# Tuning a minibinder against the transcription elongation factor GreA

The starting design was a helical minibinder of 68 residues, modelled against the bacterial transcription elongation factor GreA.

Target sequence: MQEQILLTVSGHEKIKKELQDLKNRRLKISQRIKTAREFGDLSENSEYEDAKNEQSFVEGRILELEEMLRRAKVLTKNGTDKVELGSTVILKIDGQSPEYTIVGASESDPGTGKISVDSPLGHSLMGCAKGEEVEILTPNGKMACEVVAIK

Starting binder: QRWTAESIRESPRFRRGVEAAIEDLGLDEEEAEARFWLSNFLGALYRTPRLREAAREFAEEYREALRQ

This is the structural model for those sequences.
């Protein structure tokens, strides 16, 4: 039984869009390879080698994304009682009050406030209620993190 | 055994990530250590394959340690 991959709605749609883009690139790469082969001398054709290398990358990425979609379970946020996938939380941590949205690992982008449910921070916050404090172990000691609000 | 801050610093998986950050990002050791921890802590996706693998391995180890 394969393990399910948890995704937000927007995360699922982004994967589908990336997959379609890669399939379009696949078609263009195939034409480049076909054209290069039709002109004969492949031993000196850097375009052919470049196309083959890109093909390898694109095909690998397509397989990865297709597997993710097959295993995907799309979850919607059902409330603000506890932190769950898709929750936006306001924290109090290390004298700061950052706002983060808990997303699947493939959707993580901390620079835009999206942290992975699989990250040390995201994992520690799952299931927490408003006002709950969690203790996080860091290389410099333990740090307290309070869930101030759940949106 | 319950992890301590030293357990993190001494973890071979953590040290491998720090070493990869030194080599792949051109950071000194102190900067690489802080950067790798913070990025891993927040779940940042690394561009280079070696750093991505190191981050995944350490994050898994950390999560297993939390289950004690």
């Amino acid at each position: 039984m394969q393990e399910q991959i948890l995704l937000t709605v927007s995360g699922h749609e982004k994967i589908k869009k990336e997959l379609q883009d890669l399939k379009n690139r696949r078609l263009k790469i195939s034409q480049r390879i076909k054209t290069a082969r039709e002109f004969g001398d492949l031993s000196e054709n850097s375009e052919y080698e470049d196309a083959k290398n890109e093909q390898s990358f694109v095909e690998g990425r397509i397989l990865e994304l297709e597997e993710m979609l097959r295993r995907a379970k799309v979850l919607t946020k059902n409330g603000t009682d506890k932190v769950e996938l898709g929750s936006t939380v306001i924290l109090k941590i290390d004298g700061q009050s950052p706002e983060y949205t808990i997303v699947g690992a493939s959707e993580s982008d901390p620079g835009t406030g999206k942290i992975s449910v699989d990250s040390p921070l995201g994992h520690s916050l799952m299931g927490c209620a408003k006002g709950e404090e969690v203790e996080i172990l860091t290389p410099n000691g333990k740090m307290a993190c309070e869930v101030v609000a759940i949106k | 055994q319950r992890w301590t801050a030293e357990s993190i610093r001494e973890s071979p998986r953590f040290r491998r990530g720090v070493e990869a950050a030194i080599e792949d990002l051109g950071l000194d050791e102190e900067e690489a250590e802080a950067r790798f921890w913070l990025s891993n802590f927040l779940g940042a996706l690394y561009r280079t394959p070696r750093l991505r693998e190191a981050a995944r391995e350490f994050a898994e180890e950390y999560r297993e340690a939390l289950r004690q």

Binder A5, I8 and R9 in helix 1, with W37 in helix 3, gathered around the target's L137–P139 segment. Binder F41 lay against the hydrophobic target residues I93, P120, L121 and I136, while binder L42, G43 and A44 met the target loop carrying S108 and P110. From helix 4, Y62 reached target P120 and L137, and R63 reached target D118 and H123.

However plausible they look, all the structures and binding effects here were computed, not measured.

## Round 1: R63F

Versus the starting design, R63F was predicted to bind worse. The helix 4 arginine had hydrogen-bonded to the backbone of target D118 and rested against target H123. Phenylalanine cannot make that side-chain bond, which may explain the drop, but the variant could not be placed reliably on the target.

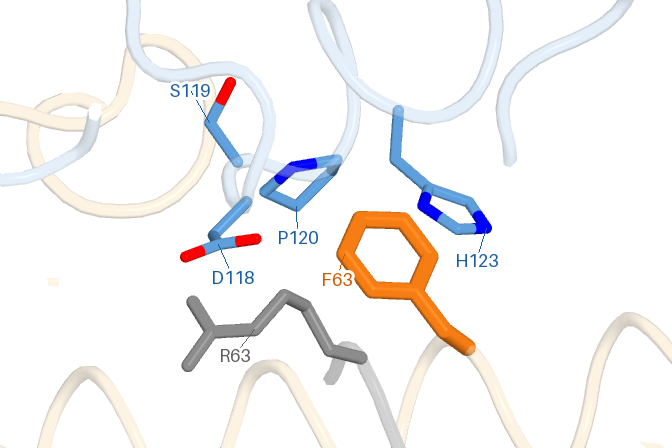
R63F, with the old side chain in gray, the new one in orange, and target D118, S119, P120 and H123 in blue. Here and below, any dashes link polar atoms that lie close in one sampled model; only those that persist from model to model count as bonds in the text.

## Round 2: L66E

Against the target, the L66E variant performed worse in the predictions than the starting design. L66, in helix 4, had only grazed target H123 and S124, and the glutamate variant had no dependable placement. A charge may be unwelcome at this edge, though such light contacts say little.

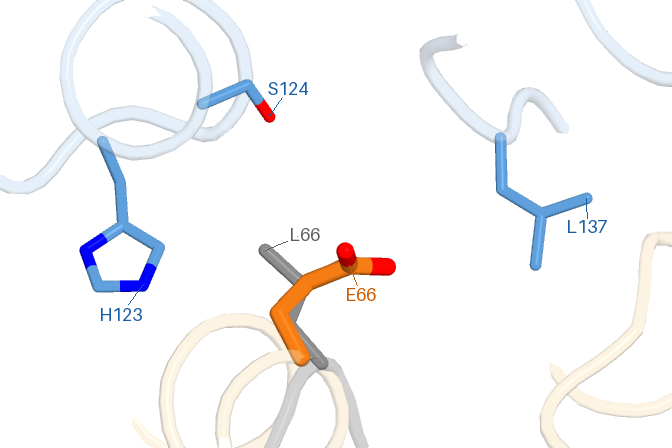
L66E beside target H123, S124 and L137.

## Round 3: R9H and L42Y

With R9H and L42Y together, predicted binding suffered badly. In helix 1, R9 had leaned on target P139 and hydrogen-bonded to its backbone, while L42 in helix 3 had touched target P110. No convincing complex emerged. Histidine may have been too short or tyrosine too bulky, but their effects could not be separated. The starting design stayed.

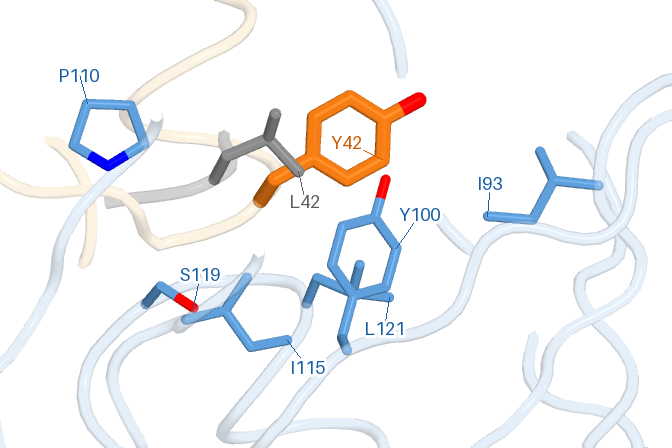
L42Y among target I93, Y100, P110, I115, S119 and L121.

## Round 4: L45N and L66I

Predicted affinity after L45N and L66I stood above that of the starting design. In the binder's loop, L45 had merely brushed target A105, S106 and S108, whereas asparagine's amide hydrogen-bonded to the backbone of A105 and S108. In helix 4, I66 settled against target H123, which leucine had hardly reached. A polar match to exposed backbone, closer packing or both could account for the gain. Both substitutions were carried forward.

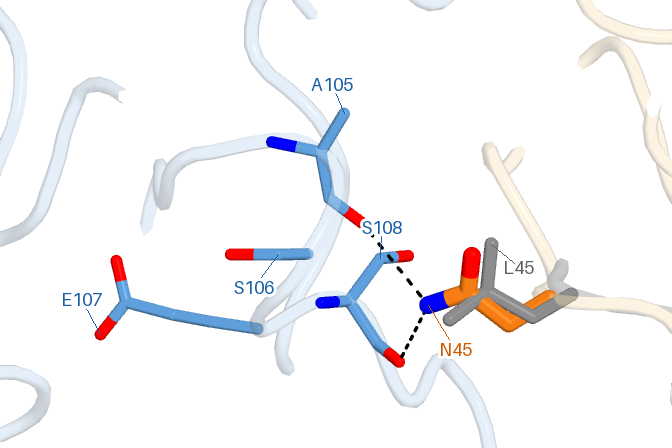
L45N next to target A105, S106, E107 and S108.

## Round 5: A44K

Following A44K, computed affinity was roughly maintained relative to the best design so far. The loop alanine had sat against target P110, and lysine only skimmed it. Binder F41 also lost a backbone hydrogen bond to target S119. These changes apparently cost little, but the lysine was not kept.

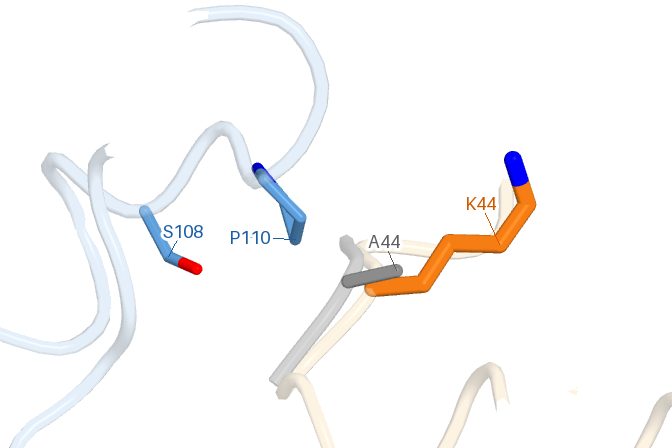
A44K near target S108 and P110.

## Round 6: F41I

The F41I variant's predicted affinity was far lower than that of the best design so far. From helix 3, F41 had pressed against target I93, L121 and I136, with its backbone hydrogen-bonded to target S119 and L121. The variant had no trustworthy binding position. Isoleucine is hydrophobic too, but its shorter, branched side chain probably could not fill the ring's space.

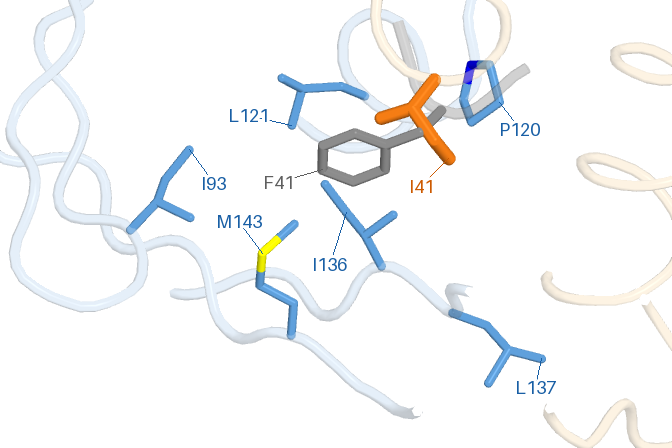
F41I among target I93, P120, L121, I136, L137 and M143.

## Round 7: N40F

Versus the best design so far, N40F was predicted to bind better. The helix 3 asparagine had scarcely met target S119 and P120, while phenylalanine lay against P120. Aromatic faces pair well with proline rings, a likely source of the gain.

Elsewhere, binder A5 picked up target N140, binder W37 lost contact with target P120, and binder R63 gave up both its hydrogen bond and its packing with target D118. F40 was kept.

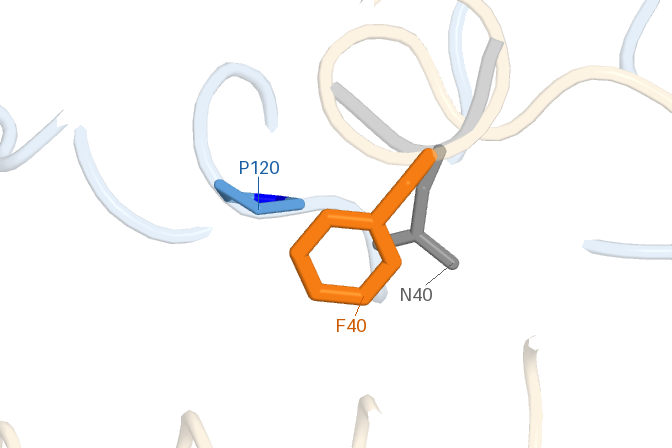
N40F beside target P120.

## Round 8: W37H

Against the target, the W37H variant performed far worse in the predictions than the best design so far. This helix 3 tryptophan had covered target T138 and P139, and with histidine the binder's placement became uncertain. The smaller, more polar ring presumably could not replace the broad indole surface.

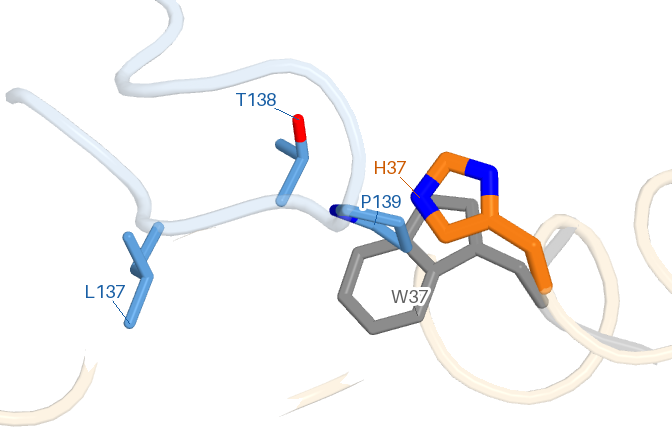
W37H, laid onto the earlier design's pose, with target L137, T138 and P139.

## Round 9: W3Y and D24E

With W3Y and D24E, modelled binding improved. In the binder's N-terminal loop, tyrosine rested on target L137, which tryptophan had only brushed. Position 24, in helix 2, made no lasting target contact with either side chain, and binder A5 let go of target N140. The contacts make Y3 the likelier contributor, but the paired change did not establish that. Both were carried forward.

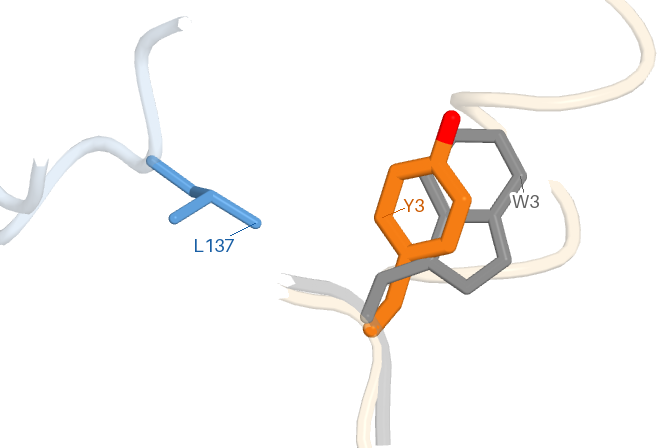
W3Y next to target L137.

## Round 10: F14M

Predicted affinity after F14M stood below that of the best design so far. Both side chains at this helix 2 position made only glancing contact with target P139, so the contacts do not explain the loss. The ring may have supported the binder's own fold.

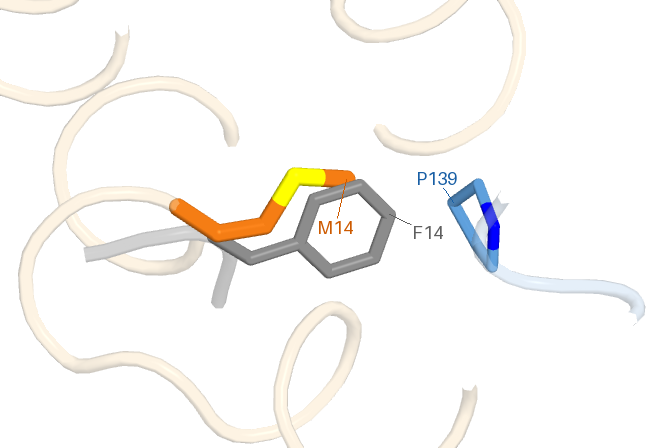
F14M near target P139.

## Round 11: Y3A

Following Y3A, computed affinity decreased relative to the best design so far. Alanine hardly reached target L137, where the loop tyrosine had rested. This single substitution suggests that covering the leucine was useful, although it did not settle whether D24E had also helped.

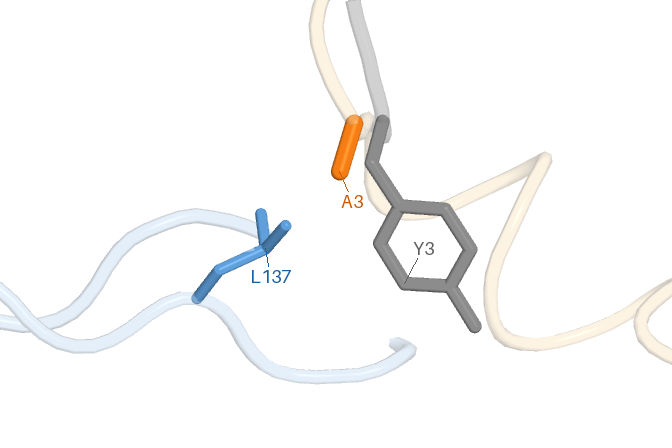
Y3A beside target L137.

## Round 12: A44K

On the updated binder, the A44K variant's predicted affinity seemed about the same as that of the best design so far. This time lysine preserved the loop's contact with target P110, and binder N45 regained a hydrogen bond to the backbone of target A105 that had lapsed since round 4. No clear benefit followed, and alanine stayed.

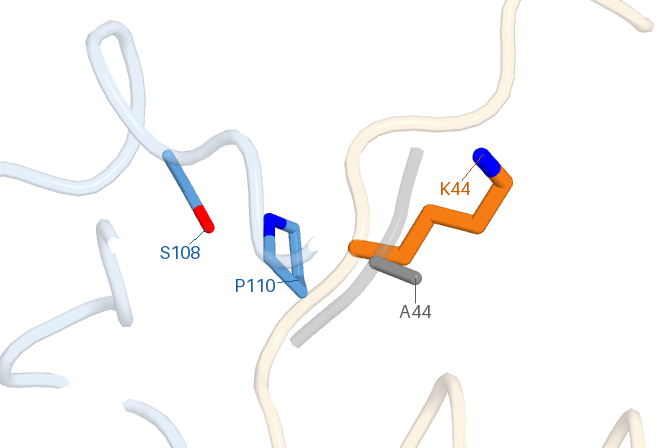
A44K with target S108 and P110.

## Round 13: A44L

Versus the best design so far, A44L was predicted to bind worse. Leucine sat on target P110 just as alanine had, so the contacts offer no explanation. Size alone is an unlikely reason, since the long lysine was tolerated. Leucine's branched, greasy side chain may have suited this loop less well.

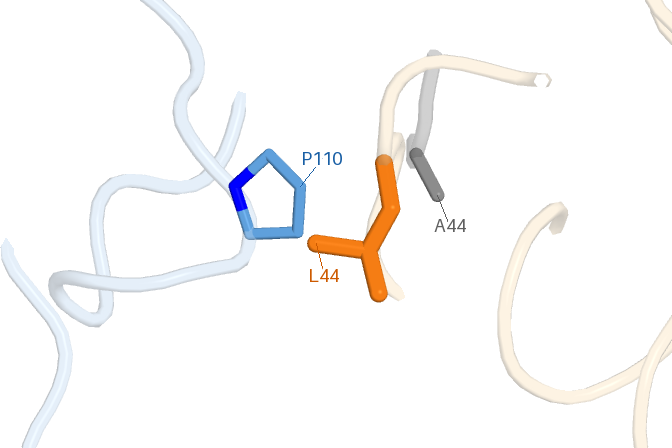
A44L next to target P110.

## Round 14: I8Q

Against the target, the I8Q variant performed worse in the predictions than the best design so far. In helix 1, I8 had lain along target L137, T138 and P139. Glutamine kept the P139 contact and hydrogen-bonded to the L137 backbone, but lost the remaining packing. Binder W37 also gained contact with target I136. The new bond apparently did not repay the lost nonpolar contact.

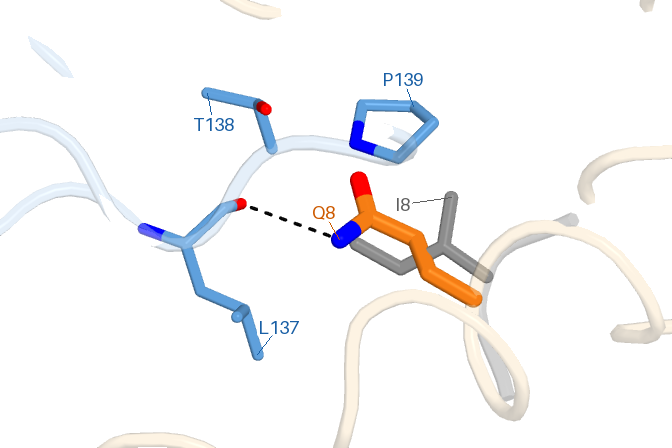
I8Q alongside target L137, T138 and P139.

## Round 15: R63F

When R63F was tried on the best design so far, predicted binding improved. By then the helix 4 arginine had no persistent target contact, whereas phenylalanine nestled against target S119, P120 and H123. It was kept.

The same substitution had fared worse in round 1, when arginine still bonded to target D118. That bond disappeared with N40F, so there was probably less to lose now, and F40 or I66 may also have changed the ring's surroundings. A rejected substitution can deserve another look once its neighbours change.

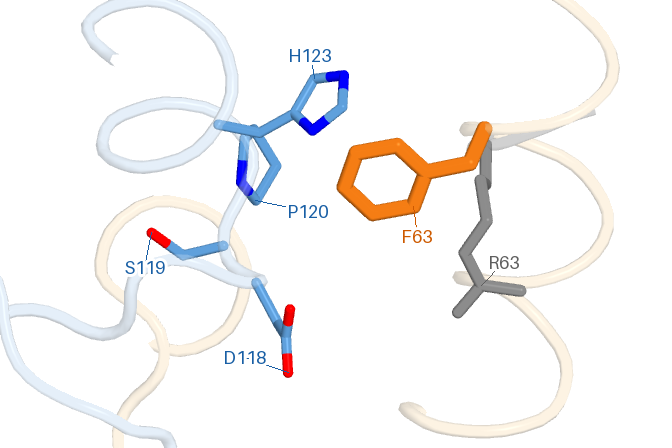
R63F among target D118, S119, P120 and H123.

## Round 16: F63S

Predicted affinity after F63S stood below that of the best design so far. Serine held no stable contact where the ring had met target S119, P120 and H123, and binder F41 lost touch with target I93. This suggests that the previous gain came from adding the ring, beyond simply removing arginine.

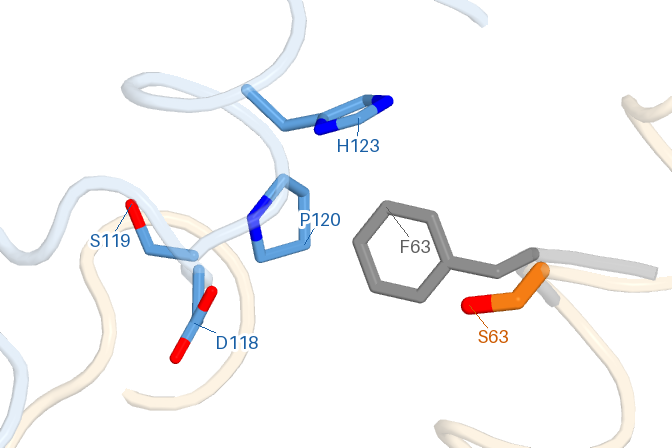
F63S with target D118, S119, P120 and H123.

## Round 17: F40K and A44L

Following F40K and A44L, computed affinity decreased sharply relative to the best design so far. Binder F40 had lain on target P120 and binder A44 on target P110, and the variant could not be positioned with confidence. A44L had already been unfavorable alone. The larger drop here suggests that trading the helix 3 ring for a flexible, charged chain added to the damage.

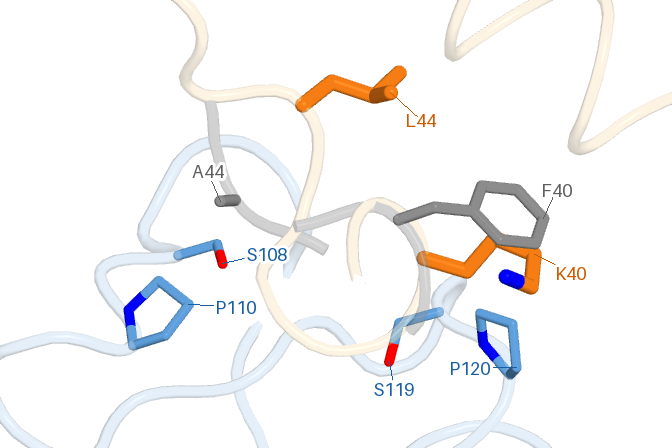
F40K and A44L, laid onto the earlier design's pose, with target S108, P110, S119 and P120.

## Round 18: N45L and F63R

With N45L and F63R, both returns to starting residues, predicted affinity was lower than that of the best design so far. Leucine lost the loop's hydrogen bond to the backbone of target S108. In helix 4, arginine only grazed target D118, giving up the ring's contacts with target S119, P120 and H123. Either loss could have contributed.

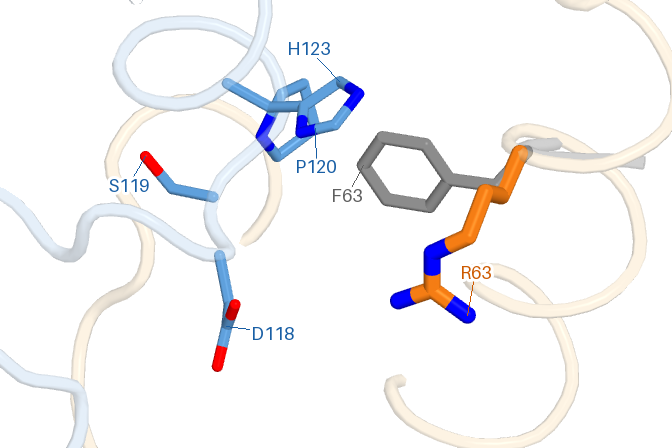
F63R near target D118, S119, P120 and H123.

## Round 19: I8A and L42Y

Versus the best design so far, I8A with L42Y was predicted to bind far worse. Alanine lost I8's hold on target L137, T138 and P139. Tyrosine kept L42's contacts with target Y100, P110 and I115, added target L121, and made a backbone-to-backbone hydrogen bond with target S116. Binder F41 gained target T138, but binder R9 no longer rested on target P139, nor binder F63 on target S119.

A loosened helix 1 may have outweighed the new contacts. However, both variants containing L42Y fell steeply and it was never tried alone, so tyrosine could share the blame. Neither substitution was kept.

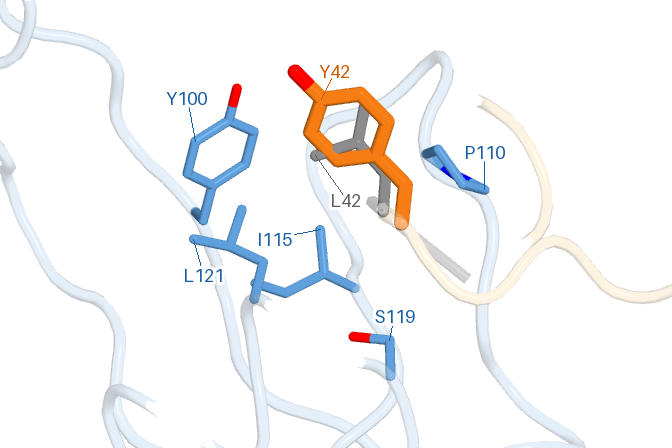
L42Y among target Y100, P110, I115, S119 and L121.

## The resulting design

The best design overall came from round 15 and carried W3Y, D24E, N40F, L45N, R63F and L66I. It was predicted to bind far better than the start, with a confidently modelled interface.

Final binder: QRYTAESIRESPRFRRGVEAAIEELGLDEEEAEARFWLSFFLGANYRTPRLREAAREFAEEYFEAIRQ

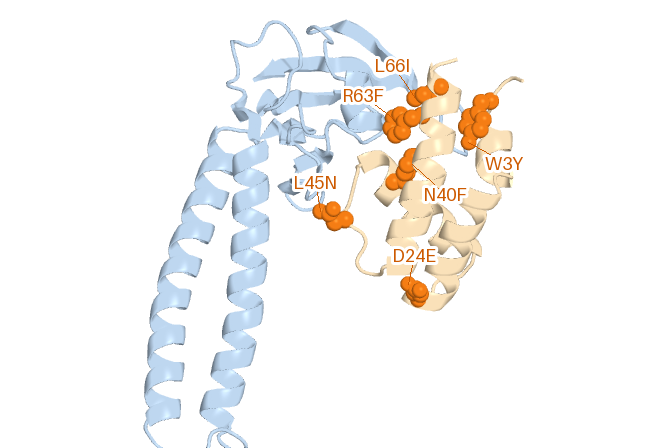
The whole final complex, with the target in pale blue, the binder in pale orange and the side chains that differ from the start as orange spheres.

## What GreA wants from a binder

The predictions favored an aromatic centre on helix 3: F41 against target I93, P120, L121 and I136, W37 over target L137–P139, and F40 on target P120. Helix 4 extended this with Y62, which was never varied, and F63, which helped in a design where arginine had already lost its bond to target D118.

Around that centre, they favored hydrophobic I8 along target L137–P139 and a tyrosine at binder position 3 over target L137. The backbone near target S108 appeared to suit a small polar partner such as binder N45, although that substitution was never isolated. Alanine was enough at binder position 44, where lysine was tolerated.

The predictions argued most strongly against replacing the large rings of binder W37 and F41 with smaller side chains. They also disfavored, on the binder, alanine at 3, glutamine at 8, methionine at 14, leucine at 44, serine at 63 and glutamate at 66. R9H, I8A, F40K and L42Y appeared only in pairs with large predicted losses, so they remain suspect without being individually to blame.